Scientist: The target is the YolD-like protein from Secundilactobacillus: MKNMLENAELTAIEAYQNNQVIEVDYQENAVTAKLTGLVNFVSDHDYFYLTRHGKVTQIHFQDVLNIDILHKKWWQLQLQTV

The starting antibody Fv, with heavy (HC) and light (LC) chains each numbered sequentially, is: VH: QVKLVESGGGVVQPGRSLRLSCEASGFTVSNSLMHWVRQAPGKGLEWVAVIFGRESIKYYADSVKGRFTISRDNSKNTVFMQMDSLRAEDTAVYYCHRQSSSGGRSKSYWGQGTLVTVSS VL: DIQMTQSPSTLSASVGDRVTITCRASQSIRKTLAWYQQKAGKAPKLLIYKASNLQSGVPSRFSGSGSETDFTLTISSLQPDDVATYYCQQQSNVTFTFGQGTKVEIK

Backbone model:
Amino acid sequence: MKNMLENAELTAIEAYQNNQVIEVDYQENAVTAKLTGLVNFVSDHDYFYLTRHGKVTQIHFQDVLNIDILHKKWWQLQLQTV
Amino acid sequence: QVKLVESGGGVVQPGRSLRLSCEASGFTVSNSLMHWVRQAPGKGLEWVAVIFGRESIKYYADSVKGRFTISRDNSKNTVFMQMDSLRAEDTAVYYCHRQSSSGGRSKSYWGQGTLVTVSS
Amino acid sequence: DIQMTQSPSTLSASVGDRVTITCRASQSIRKTLAWYQQKAGKAPKLLIYKASNLQSGVPSRFSGSGSETDFTLTISSLQPDDVATYYCQQQSNVTFTFGQGTKVEIK
């Protein structure tokens, strides 16, 4: 069984390669943060860039508490409620 | 083979504009972090700007913010920098720099640079 | 912006000497640091990424160490081909600042 750090990296790489949206819970200083966005760059074994609404956030794999790929179909349905 | 070729440098008076181009081959510019890095004569390297491959999100050094604009034309596989309100302090060799994601042989590729001289 | 301070500014050593260059960040950058070599009239060349990972094709006499705020580039046995200026660069945020450089010369 792979540890959380390795699973987070594999998930980020998969989302990057397939242009998929992810949701990440991560430790930012003393606080837990949550962000949804596109992976825009991966530095292996270190960090990735996540983009949302014209802002880039660097997230280190060591700080990831949870990471999920949002399926395109589910995500599109949420966007299309208007 | 990865290759970066800068062009558009020259001699201009203060207050004028120039547009630099960086034509890339051997990779797709939208798949990398693309930077401009400059070096004044006899001085060190100074990071100037970055464009992120997806969504074309851009960041600038404080010294050029509001005057320089990085952009990309994916159909030409080319990165640009529009430099407005040029100052003598902007005199430098300007390098195009690719920062690569995971995979591949090298994490960094540089062009040969293009010289911009701003003088009266 | 994260400021990067290199030391020394200029270093003069003999062939075969062990050379150490330091780089200090104004705040923690974990291990997100690169080292570049620039020879006169040339574009920079990547030596080390992620503080300690040797870029392919770089001689094994080069090594990097450190984390958080304090980083070191070491040349175990200086060669004439190593005459150059060396730069650190932080890649921890979205402003990718360089150190001011260290010029290495042979006595």

Colleague: None of these binders has been made or tested; structures and binding effects alike are predictions.

Scientist: Is HC Leu33→Tyr/Tyr59→Phe/Ser101→Pro expected to enhance or reduce affinity?

Colleague: It is expected to reduce it sharply. Originally, Leu33 (CDR-H1) and Ser101 (CDR-H3) rest on target Phe41, and Tyr59 (CDR-H2) hydrogen-bonds to target Val56's backbone. Phenylalanine lacks the hydroxyl for that, but the variant has no reliable pose, so the cause is unclear.

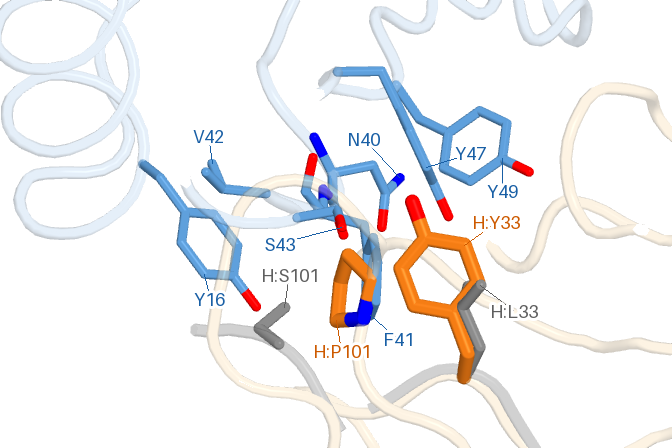
HC Leu33→Tyr/Ser101→Pro overlaid on the earlier pose near target Phe41 and Tyr49, with old side chains gray, new ones orange and target residues blue. Dashes in these pictures mark polar contacts in a single prediction; the text counts only contacts that most of the models share.

Scientist: I'm tempted to drop HC Phe52→Val/Ser102→Tyr from the panel. Would I miss a better binder?

Colleague: No, predicted binding falls steeply. Phe52 (CDR-H2) covers target Asn40, Tyr49 and Val56, while Ser102 (CDR-H3) hydrogen-bonds to target Val42 and Asp44. Valine may cover too little, or tyrosine may crowd the loop; no dependable pose emerges to tell.

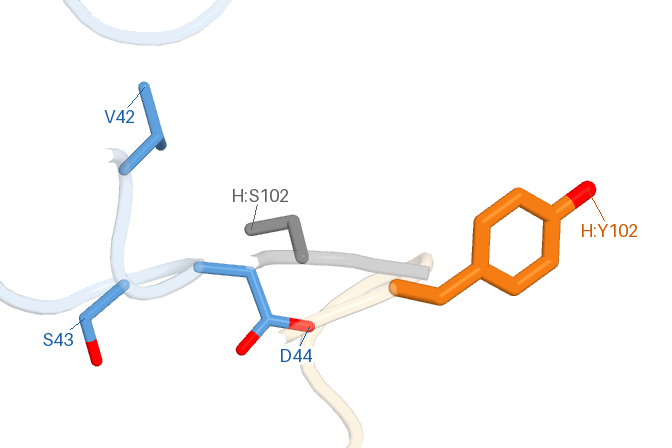
HC Ser102→Tyr overlaid on the earlier pose beside target Val42, Ser43 and Asp44.

Scientist: Can I order HC Leu33→Tyr/Arg54→Lys without worrying about losing binding?

Colleague: No, a large drop is predicted. Arg54 (CDR-H2) hydrogen-bonds to target Asn19 and the backbones of Tyr16 and Val39, a network lysine would struggle to match. But the pose is uncertain, and HC Tyr33 also features in the first trial's decline.

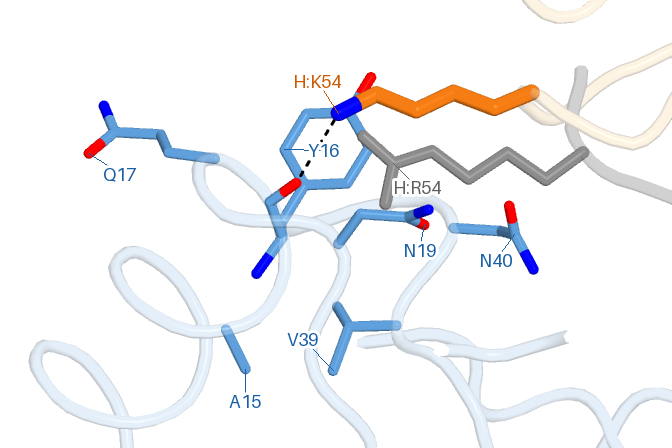
HC Arg54→Lys near target Tyr16, Asn19 and Val39.

Scientist: Should HC Leu33→Ile/LC Arg30→Tyr raise or lower affinity?

Colleague: Neither, by prediction, so the starting design remains the current lead. Ile33 keeps target Phe41 but loses target Tyr49. In CDR-L1, Tyr30 still lies against target His60 and replaces the salt bridge to target Asp63 with a hydrogen bond, suggesting that the charge is dispensable.

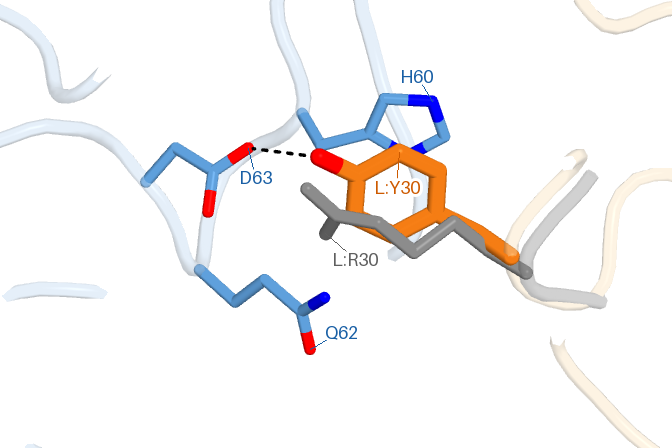
LC Arg30→Tyr beside target His60 and Asp63.

Scientist: Would skipping HC Gln99→Glu/Ser100→Ala mean missing a better binder?

Colleague: Yes, it is predicted to bind better and becomes the current lead. In CDR-H3, Glu99 packs against target Phe41 as glutamine does, and Ala100, like serine, only grazes it. HC Arg54 and Ser102 even lose hydrogen bonds, so the contacts don't explain the gain.

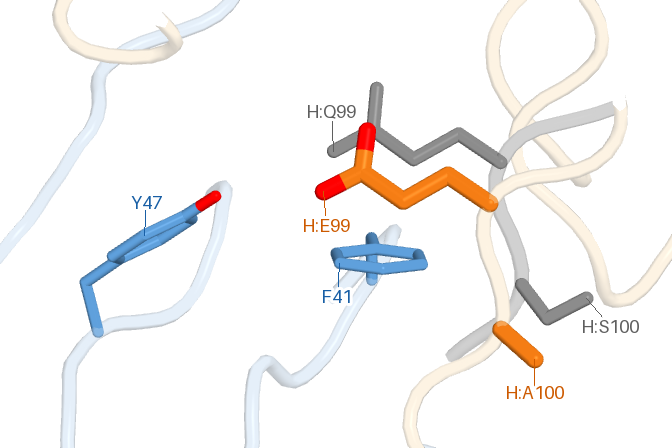
HC Gln99→Glu/Ser100→Ala near target Phe41 and Tyr47.

Scientist: Is HC Leu33→Met/Ser101→Trp/Ser102→His safe to order?

Colleague: No, modelled binding is far weaker. In the current lead, Leu33 and Ser101 both meet target Phe41, Ser101 bonds to target Val42's backbone, and Ser102 skims target Asp44. Two rings might overfill that space, though no trustworthy pose shows it.

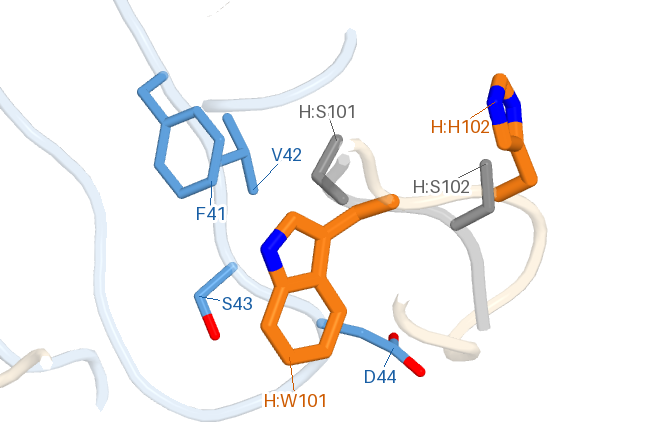
HC Ser101→Trp/Ser102→His along target Phe41 through Asp44.

Scientist: Is HC Asn31→Phe/Arg54→Trp expected to be enhancing or reducing?

Colleague: Expected to be neither, so the current lead stays. Phe31 (CDR-H1) retains asparagine's backbone bond to target Tyr16 and adds packing there. Trp54 gives up arginine's bond to that residue but lies across target Tyr16, Asn19 and Asn40. Extra packing may offset the lost bond.

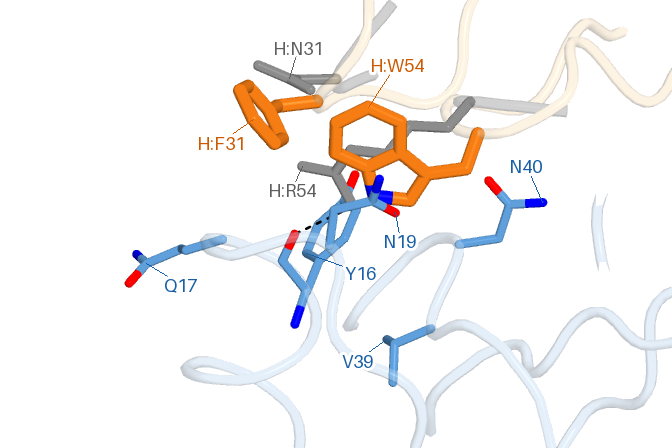
HC Asn31→Phe/Arg54→Trp around target Tyr16, Asn19 and Asn40.

Scientist: If I drop HC Ser101→Met/LC Thr32→Pro, do I lose a better binder?

Colleague: No, it is predicted to bind much worse, with no credible pose. Methionine lacks the small polar side chain that sits by target Phe41 and Val42. Proline replaces a CDR-L1 contact with target Tyr47 and could distort that loop. Either might be responsible.

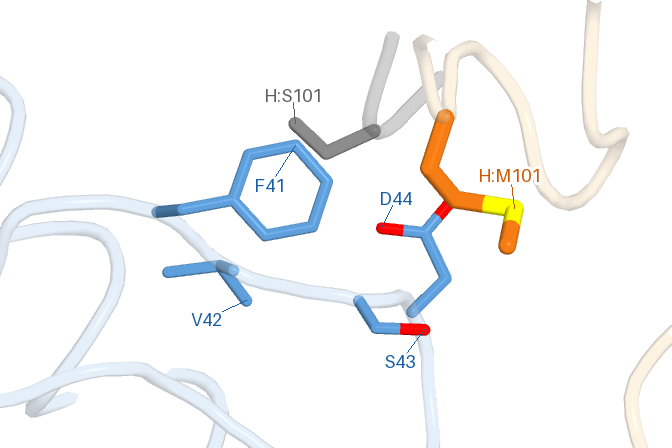
HC Ser101→Met beside target Phe41 and Val42.

Scientist: Can I order HC Leu33→Pro/Ile57→Phe/LC Asn93→Thr/Val94→Ile without losing binding?

Colleague: Yes, predicted binding improves, making this the current lead. Pro33 reaches target Tyr49 as well as Phe41. Phe57 (CDR-H2) keeps target Thr51, trading Gly54 and Val56 for Asn40. In CDR-L3, Thr93 makes only glancing contact, while Ile94 extends from target Val56 to Tyr49. HC Glu99 also gains a hydrogen bond to target Tyr49. Fuller coverage of that tyrosine plausibly helps, though no mutation is isolated.

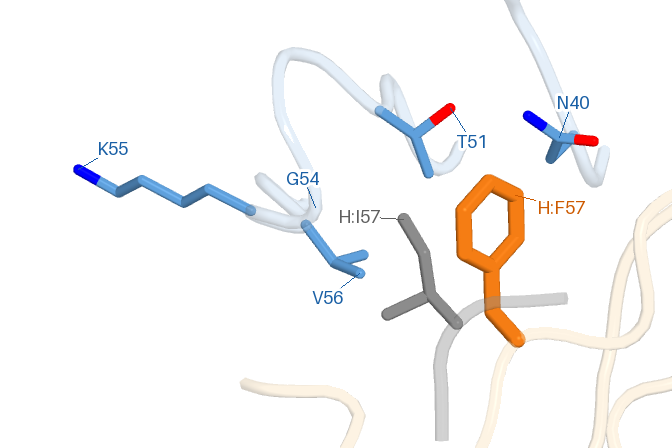
HC Ile57→Phe near target Asn40, Thr51 and Val56.

Scientist: Which way should HC Pro33→Leu/Ser101→Gly move affinity?

Colleague: Far down, the prediction says. Leu33 touches target Phe41 and Tyr49 just as proline does. Glycine, however, loses Ser101's hydrogen bonds to target Ser43 and Asp44, and the pose shifts. A looser CDR-H3 is one possible cause.

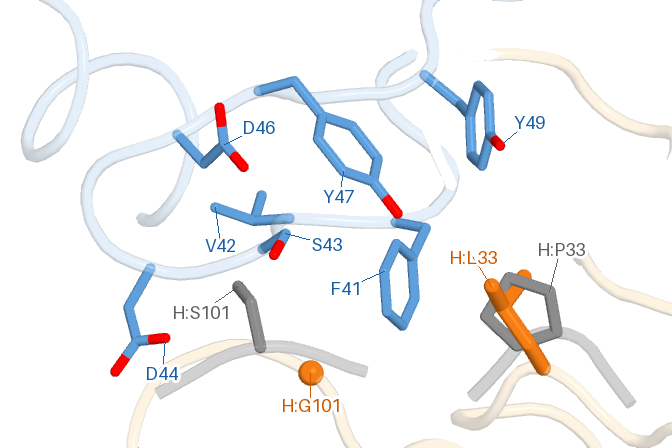
HC Pro33→Leu/Ser101→Gly near target Phe41, Ser43, Asp44 and Tyr49.

Scientist: Would leaving out HC Pro33→Val/Phe57→Tyr cost me a better binder?

Colleague: No, computed binding declines greatly. Val33 still meets target Phe41 and Tyr49, and Tyr57 still meets target Asn40 and Thr51, so local contacts don't explain it. Farther away, CDR-H3 loses bonds to target Ser43 and Asp44, while gaining one to Asp46.

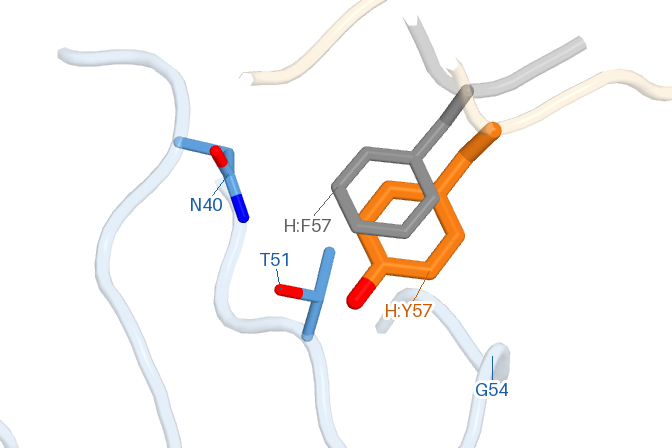
HC Phe57→Tyr beside target Asn40, Thr51 and Gly54.

Scientist: Can I order HC Ser101→Pro/Ser102→Lys/LC Asn53→Ser without risking binding?

Colleague: Yes, binding is predicted to improve, and this becomes the current lead. The pose shifts, and Pro101 exchanges serine's hydrogen bonds for packing against target Phe41. Where Ser102 only brushes target Asp44, Lys102 packs there, pairs backbones with target Val42 and forms a salt bridge with target Glu9. LC position 53 (CDR-L2) has no lasting contact either way. A stiffer loop and a well-placed charge may be the reason. Pro101 also appears in the first trial, so context seems to matter.

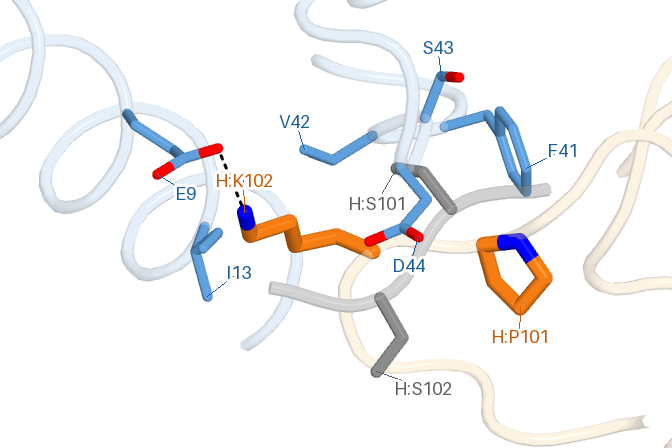
HC Ser101→Pro/Ser102→Lys near target Glu9, Phe41 and Val42, with the old binder overlaid on the new pose.

Scientist: Is HC Pro33→Lys/Phe57→Leu/Glu99→Tyr/LC Tyr49→Leu expected to strengthen or weaken binding?

Colleague: It is expected to weaken it greatly. Lys33 and Leu57 keep their predecessors' partners, though lysine brings charge beside two aromatic rings. Tyr99 swaps glutamate's bonds to target Tyr47 and Tyr49 for one to Ser43. LC Leu49, in the framework, loses contact with target His45, and HC Lys102's salt bridge breaks. These losses may add up.

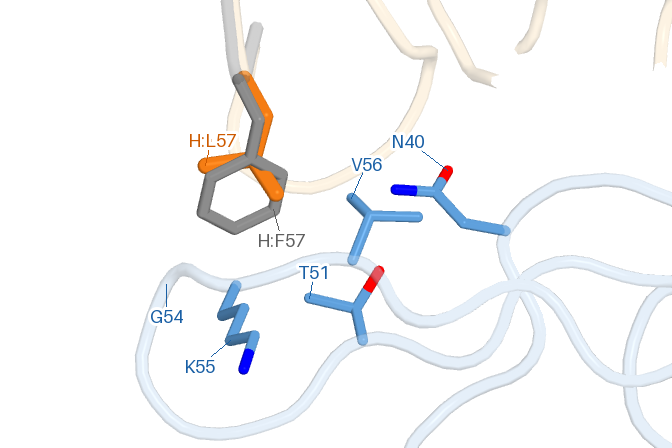
HC Phe57→Leu near target Thr51, Gly54 and Val56.

Scientist: I'm tempted to drop HC Gly53→His/Gly104→Phe. Would I miss a better binder?

Colleague: No, predicted binding declines. His53 (CDR-H2) keeps the backbone bond to target Asn40 and adds packing, but Phe104 (CDR-H3) loses glycine's faint touch on target Asp44. HC Asn31 and Gly103 lose backbone bonds, despite new contacts elsewhere. Perhaps these loops need glycine's flexibility.

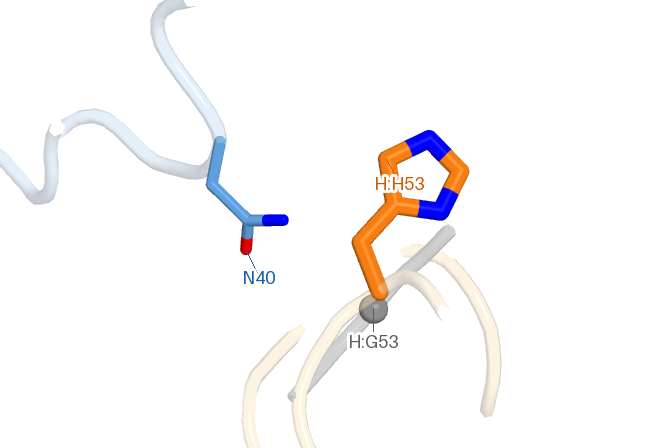
HC Gly53→His beside target Asn40.

Scientist: Can I order HC Ser32→Phe/Arg54→Phe/LC Gln91→Asp without worry?

Colleague: No, a large loss is predicted. Phe32 (CDR-H1) presses on target Phe41, which serine only grazes, but Phe54 leaves target Tyr16 and Val39 for Leu38 and Trp74. The shorter Asp91 (CDR-L3) meets target Tyr47 and loses bonds to target His45 and His60. The lost hydrogen bonds may outweigh the new packing.

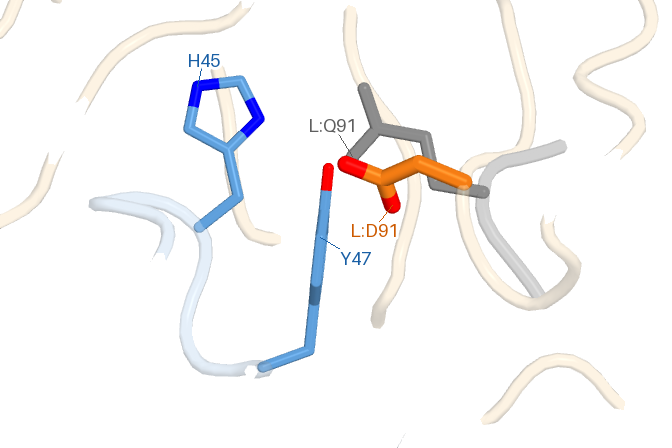
LC Gln91→Asp near target His45 and Tyr47.

Scientist: Which design is best overall?

Colleague: The current lead, predicted to bind far better than the start, with a confidently modelled interface. It carries HC Leu33→Pro/Ile57→Phe/Gln99→Glu/Ser100→Ala/Ser101→Pro/Ser102→Lys and LC Asn53→Ser/Asn93→Thr/Val94→Ile.

Its sequence is: VH: QVKLVESGGGVVQPGRSLRLSCEASGFTVSNSPMHWVRQAPGKGLEWVAVIFGRESFKYYADSVKGRFTISRDNSKNTVFMQMDSLRAEDTAVYYCHREAPKGGRSKSYWGQGTLVTVSS VL: DIQMTQSPSTLSASVGDRVTITCRASQSIRKTLAWYQQKAGKAPKLLIYKASSLQSGVPSRFSGSGSETDFTLTISSLQPDDVATYYCQQQSTITFTFGQGTKVEIK

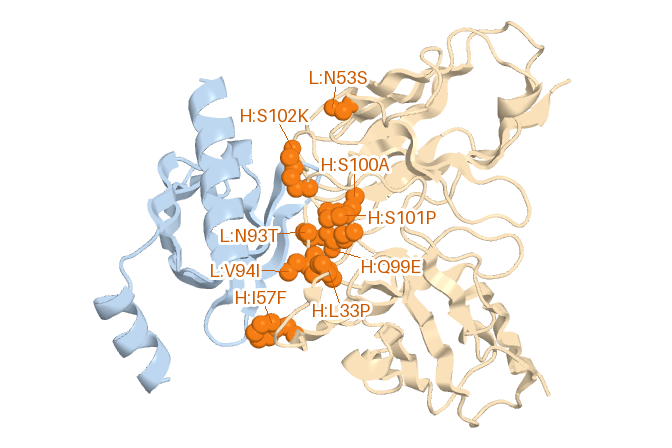
The whole final complex, with the target pale blue, the binder pale orange and side chains that differ from the start as orange spheres.

Scientist: What does this target want from a binder?

Colleague: The predictions favor nonpolar cover over target Phe41, Tyr49 and Val56: compact prolines at HC 33 and 101, phenylalanines at HC 52 and 57, and isoleucine at LC 94. They favor polar partners around that patch: HC Glu99 accepting hydrogen bonds from target Tyr47 and Tyr49, HC Lys102 reaching target Glu9, LC Gln91 bonding to target His45, and CDR-H3's backbone lying along target Val42 and Asp44. HC 54 seems to need a side chain that stays on target Tyr16, as arginine and tryptophan do.

They disfavor variants with tyrosine at HC 33, tryptophan, methionine or glycine at HC 101, rings at HC 102, or bulk replacing HC Gly53 and Gly104, as well as those giving up HC Pro33 once it is in place. Every trial combines mutations, so each single-position preference remains an inference.